# Shaping a minibinder for a bacterial DNA repair protein

Our target is a bacterial methylated-DNA--[protein]-cysteine S-methyltransferase, a protein that repairs DNA by moving a methyl group from a damaged base onto one of its own cysteines. The site we are looking at combines helices and loops, with hydrophobic side chains lying among charged and polar ones.

Here is the target sequence: MRKKRISNDNLDKCLTSSISQIREYFTNQRKTFNIKLEMPMPPFYGKVLKEVRNIPYGEVRSYKDIACKVGSPNAYRATATANAKNMIPIIIPCHRVIGKNGDLGGYGGGLKIKKYLLKMEGVI

And here is our starting binder, 63 residues long: SILKELDKYDKEAKKIIRKNKDKSEEEVIDILFKFAKKKGGFPPSIFALTILLSIVTYVIINF

The structures and the changes in binding all come from a computer model's assessment of predicted interfaces, not from measurements. Substitutions are always in the binder, and each candidate is compared with the working design, the best one so far. We begin with a binder that the model cannot place on the target with confidence.

## The binder's loops and the helices beside them

Our first candidate pairs F42I, in a loop, with L53I, in the third helix. Predicted affinity stays about the same. Both positions remain hydrophobic while gaining a branch near the backbone, and the binding position remains uncertain. We keep the starting sequence.

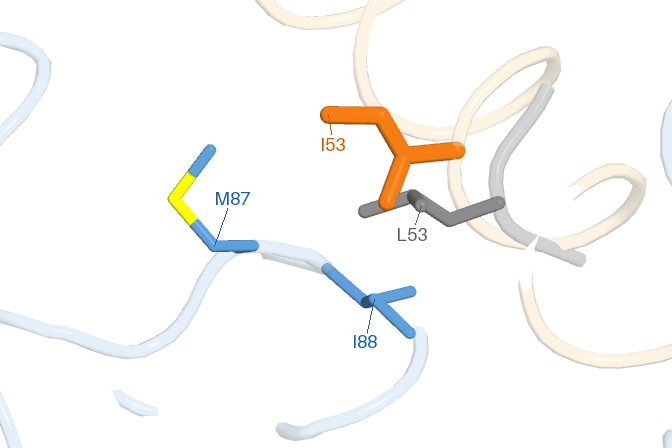
L53I near target M87 and I88, with the old side chain in gray, the new one in orange and target residues in blue. Each close-up shows one of several predicted models, with close polar atoms joined by dashes; some don't hold up in repeat predictions, and the text doesn't count them.

Next come two loop substitutions, K21I and F42L, which are expected to reduce affinity. One swaps a charge for a hydrocarbon, and the other removes an aromatic ring. With no reliable pose before or after, contacts cannot tell us why.

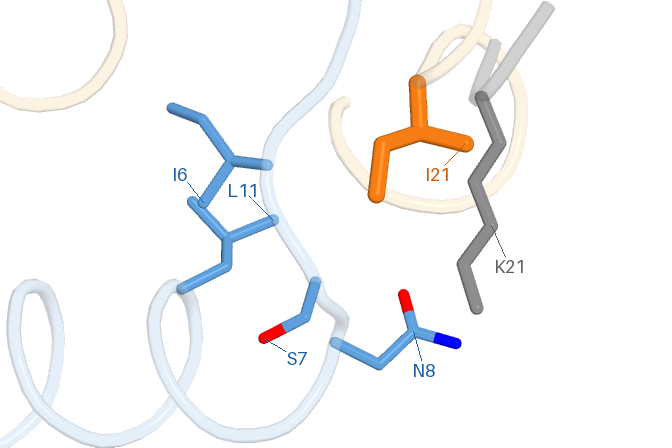
K21I near target I6, S7, N8 and L11, with the old binder laid onto the new pose.

With K23R in a loop and L49F in the third helix, we expect little change in affinity. Arginine keeps the positive charge and phenylalanine adds hydrophobic bulk, but the binder still has no definite placement.

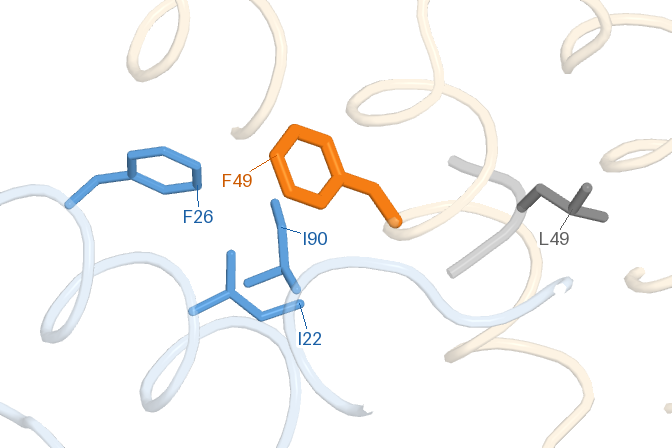
L49F near target I22, F26 and I90, with the old binder laid onto the new pose.

Now take V28I, in the second helix, together with F42M. Expected affinity again hardly moves. A slightly larger branched side chain and a flexible replacement for the loop's ring leave the pose unresolved, so we carry neither forward.

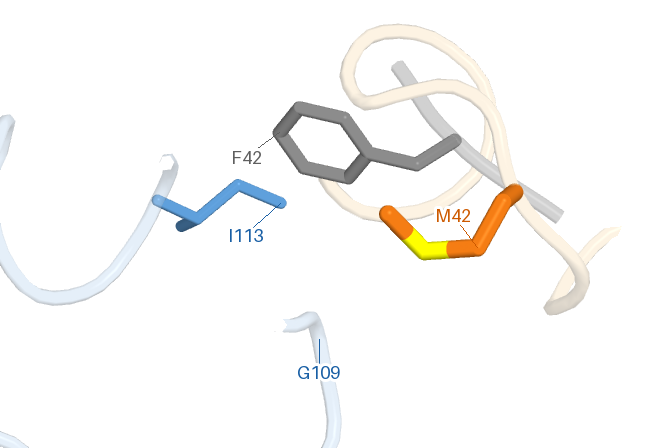
F42M near target G109 and I113, with the old binder laid onto the new pose.

## The first helix and its surroundings

D7E in the first helix, combined with F63M at the chain's end, is expected to reduce affinity. The acid grows by one carbon and the terminal ring disappears. We have no dependable contacts with which to separate their effects.

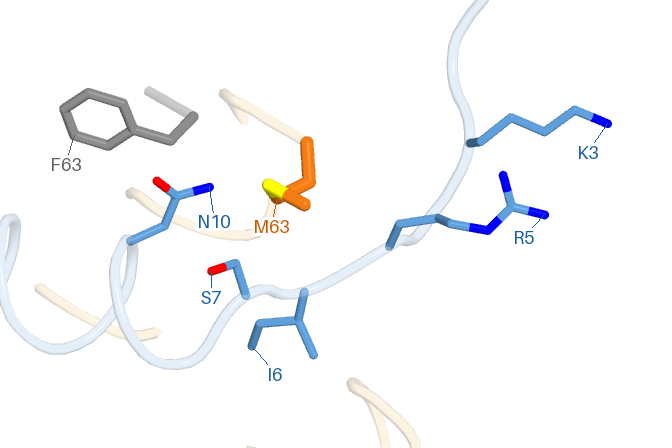
F63M near target K3, R5, I6, S7 and N10, with the old binder laid onto the new pose.

What about D10L in the first helix and I29F in the second? The prediction is for reduced affinity. Both add hydrophobic surface, one at the cost of a negative charge, yet no clear interface emerges.

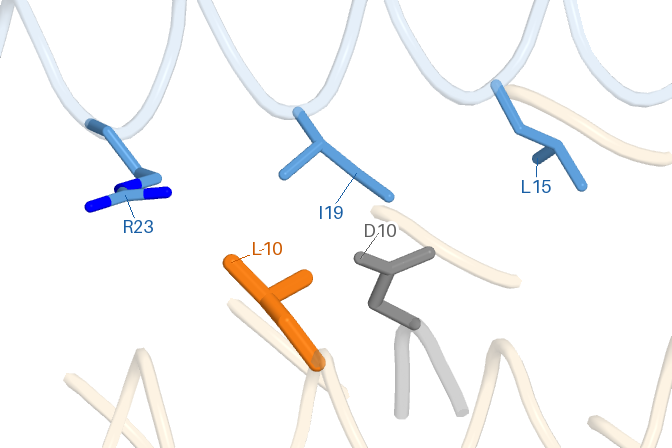
D10L near target L15, I19 and R23.

K21L and K23S remove two positive charges from one loop, and expected affinity falls. Both candidates that make position 21 hydrophobic have now lost ground, though each has a second substitution and an uncertain pose.

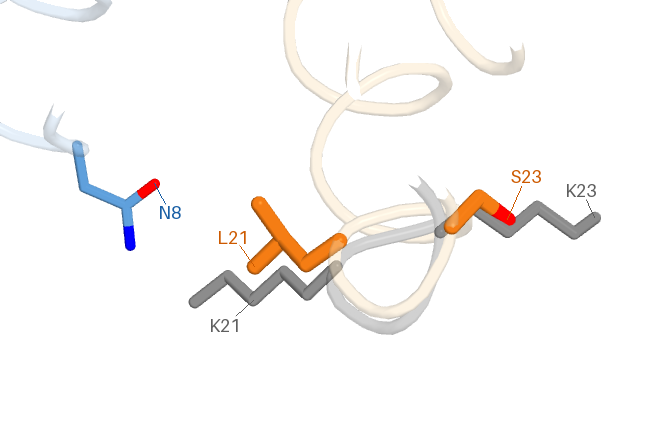
K21L and K23S near target N8, with the old binder laid onto the new pose.

Within the first helix, I2V and K14L together are expected to weaken binding. Valine shortens a hydrophobic side chain, while leucine gives up lysine's charge and hydrogen bonding. The placement remains too doubtful to show which matters.

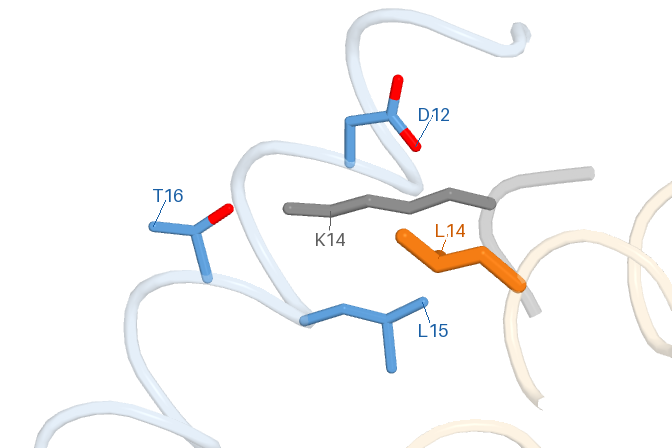
K14L near target D12, L15 and T16.

For N20Q in a loop and I29L in the second helix, modelled affinity is essentially unchanged. These conservative swaps preserve an amide and a hydrocarbon, and the pose stays unsettled.

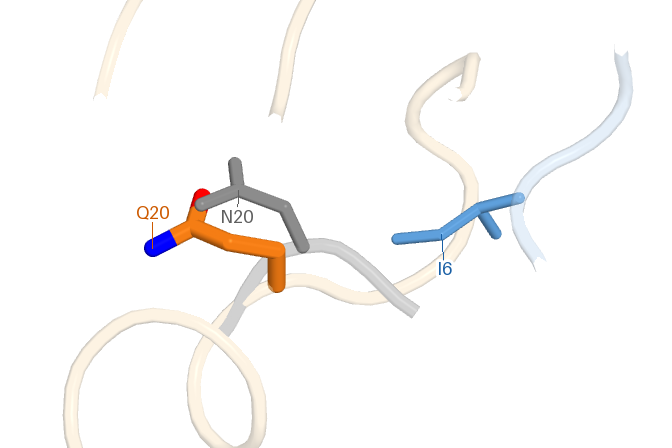
N20Q near target I6.

Pairing K14V with F42L is expected to reduce affinity, again without trustworthy contacts. Both hydrophobic replacements for binder K14 accompany a decline, which may reflect a need for lysine. But F42L has also appeared in a declining pair, so we cannot assign the cause.

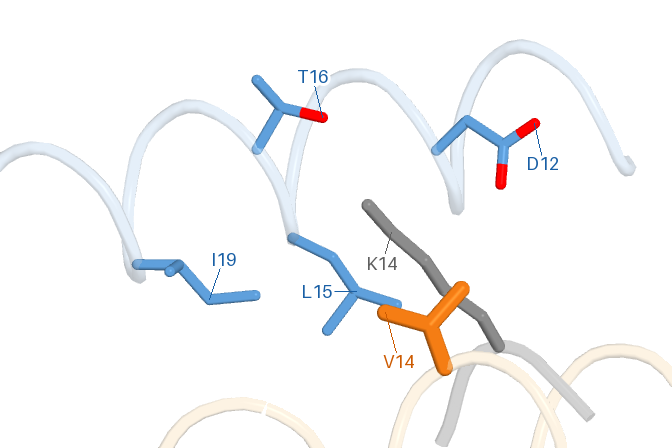
K14V near target D12, L15, T16 and I19.

## The first and third helices

L6E and L53M, one in each of these helices, lower the expected affinity. Glutamate puts a charge on a formerly hydrophobic spot, and methionine adds flexibility. No credible pose explains the result, and our starting sequence remains the working design.

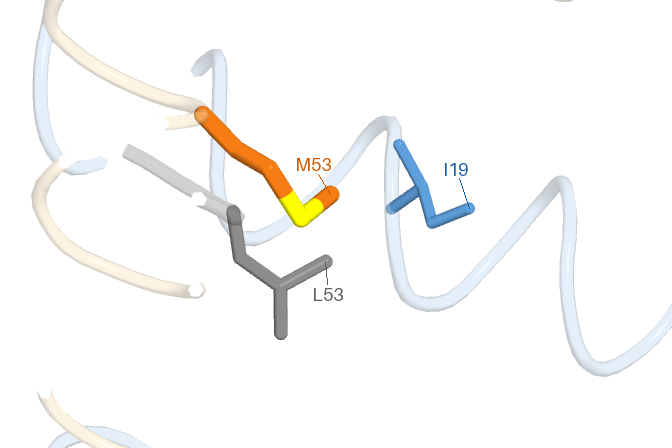
L53M near target I19, with the old binder laid onto the new pose.

Now consider A13F in the first helix and T50K in the third. This candidate is expected to enhance affinity greatly. Where we had no dependable contacts, the model now places binder F13 against target L15 and binder K50 against target P89.

Phenylalanine offers a leucine much more hydrophobic surface than alanine can. Lysine is charged at its tip, but its long hydrocarbon stem can lie along a proline ring. The extra reach may help settle the two helices on the target, although we cannot divide the credit. We adopt both substitutions in the working design.

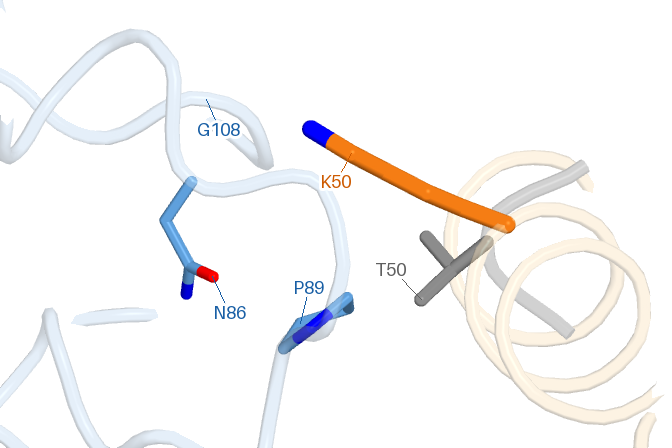
T50K near target N86, P89 and G108, with the old binder laid onto the new pose.

On that background, D7E and S54G are expected to enhance affinity further. Binder position 7 forms a salt bridge with target R23 both before and after. In the third helix, S54 rests against target I88, whereas G54 only grazes target M87 and I88.

Contacts shift elsewhere too. Binder I2 gains target I113, binder I51 gains target P89, and binder Y58 loses target I88 while picking up target E38. Removing the serine side chain may let the helix sit differently, or the longer acid may give the first helix more freedom. Remember that D7E accompanied a decline earlier, with another partner and background, so we cannot credit it alone. Both substitutions join the working design.

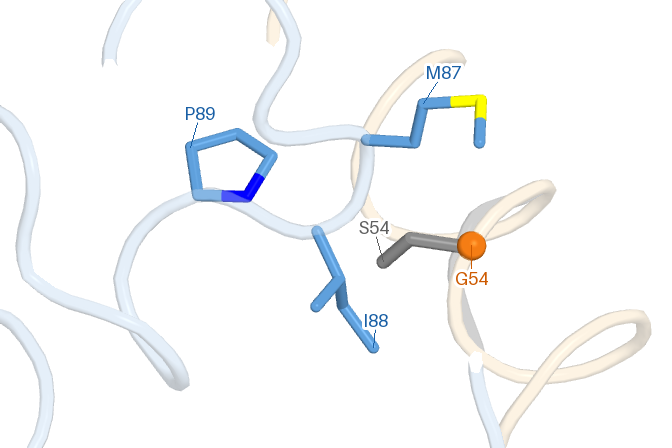
S54G near target M87, I88 and P89.

The next candidate, D22M with V56P, is expected to reduce affinity sharply. Binder D22, in a loop, has no consistent contact with the target, while V56 in the third helix leans on target L15. After the change, the model no longer places the binder reliably. Proline lacks the backbone NH that a helix uses for hydrogen bonding, making it the likelier cause, though it is not tested alone. We leave both behind.

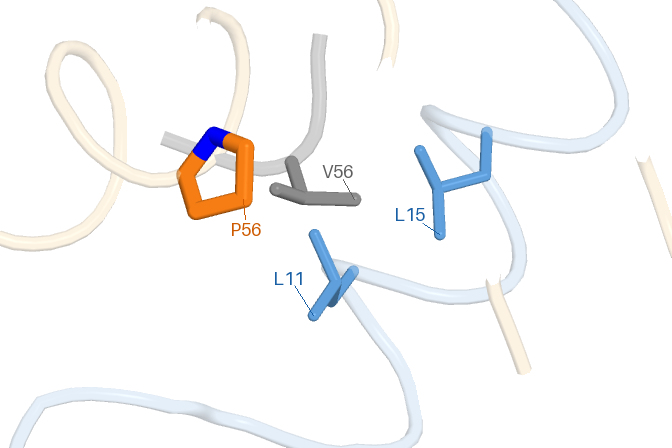
V56P near target L11 and L15.

With E7A and I51L, predicted affinity drops steeply. In the working design, binder E7 pairs with target R23, and binder I51 nestles against target P89 and I90. The candidate has no secure pose. Alanine cannot make the salt bridge, and leucine's different branching may fit the loop less well. Either could be responsible, so E7 and I51 stay.

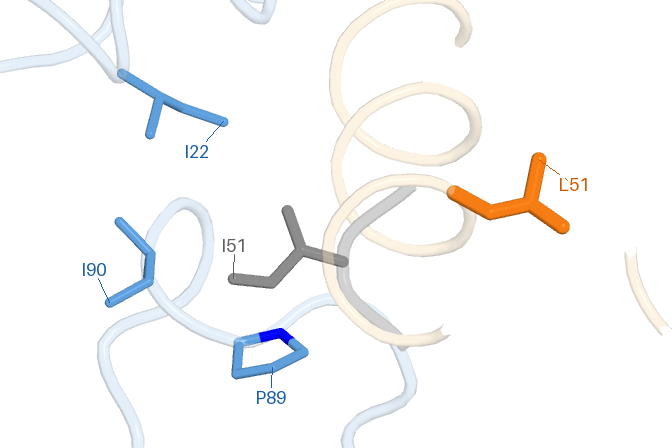
I51L near target I22, P89 and I90, with the variant laid onto the earlier design's pose.

L3N in the first helix and V59W just beyond the third are expected to reduce affinity substantially. Binder L3 lies against target R23 and F26, and binder V59 against target C14 and I35. With the substitutions, the placement becomes uncertain. Polar asparagine may be a poor match for the first patch, and tryptophan may be too bulky for the second. The working design stands.

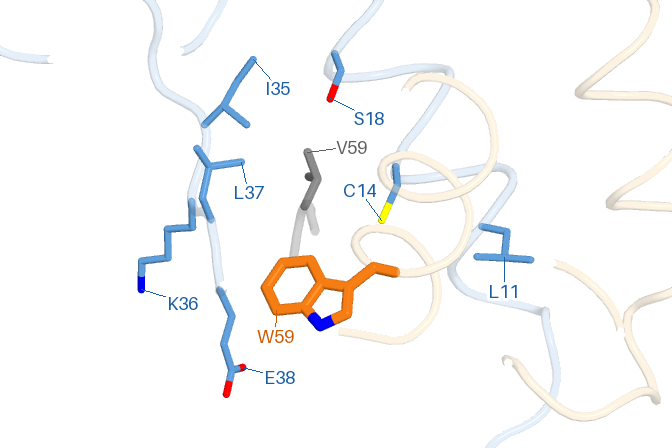
V59W near target C14, S18, I35 and L37, with the variant laid onto the earlier design's pose.

## The whole interface

Our best design carries D7E, A13F, T50K and S54G. It has a confidently modelled interface and is expected to bind far more tightly than the starting binder.

Here is its sequence: SILKELEKYDKEFKKIIRKNKDKSEEEVIDILFKFAKKKGGFPPSIFALKILLGIVTYVIINF

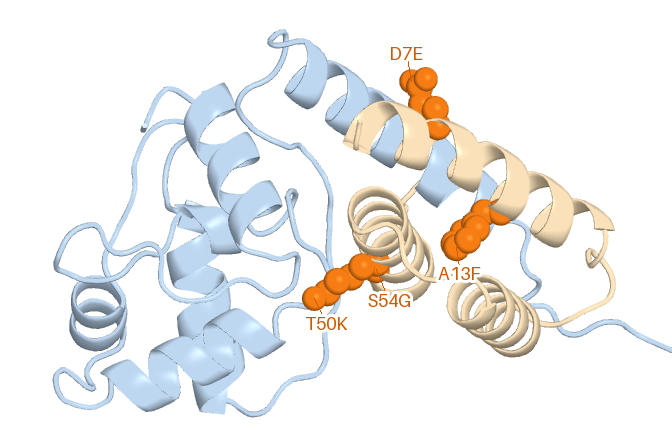
The final complex, with the target in pale blue, the binder in pale orange and side chains that differ from the start as orange spheres.

So what does this target want? The predictions favor hydrophobic cover along its helical face. Binder I2, L3 and L6 gather around target F26, while binder F13, I55 and V56 meet target L15. Against the target's loop at P89, they favor aromatic F47, long K50 and branched I51, with tiny G54 nearby. Toward the binder's end, Y58 lies against target E38 through P40, and compact V59 meets target C14 and I35.

Polar contacts complete the modelled fit. The binder has an acid at position 7 for target R23, an arginine at 18 for target D12, and a lysine at 14 that hydrogen bonds to target T16. Binder Y58 and I60 also pair their backbones with those of target E38 and K36.

Because substitutions come in pairs, our cautions about single positions are inferences. The predictions favor keeping the acid at 7 and isoleucine at 51, and avoiding proline at 56, a polar residue at 3 and a bulky ring at 59.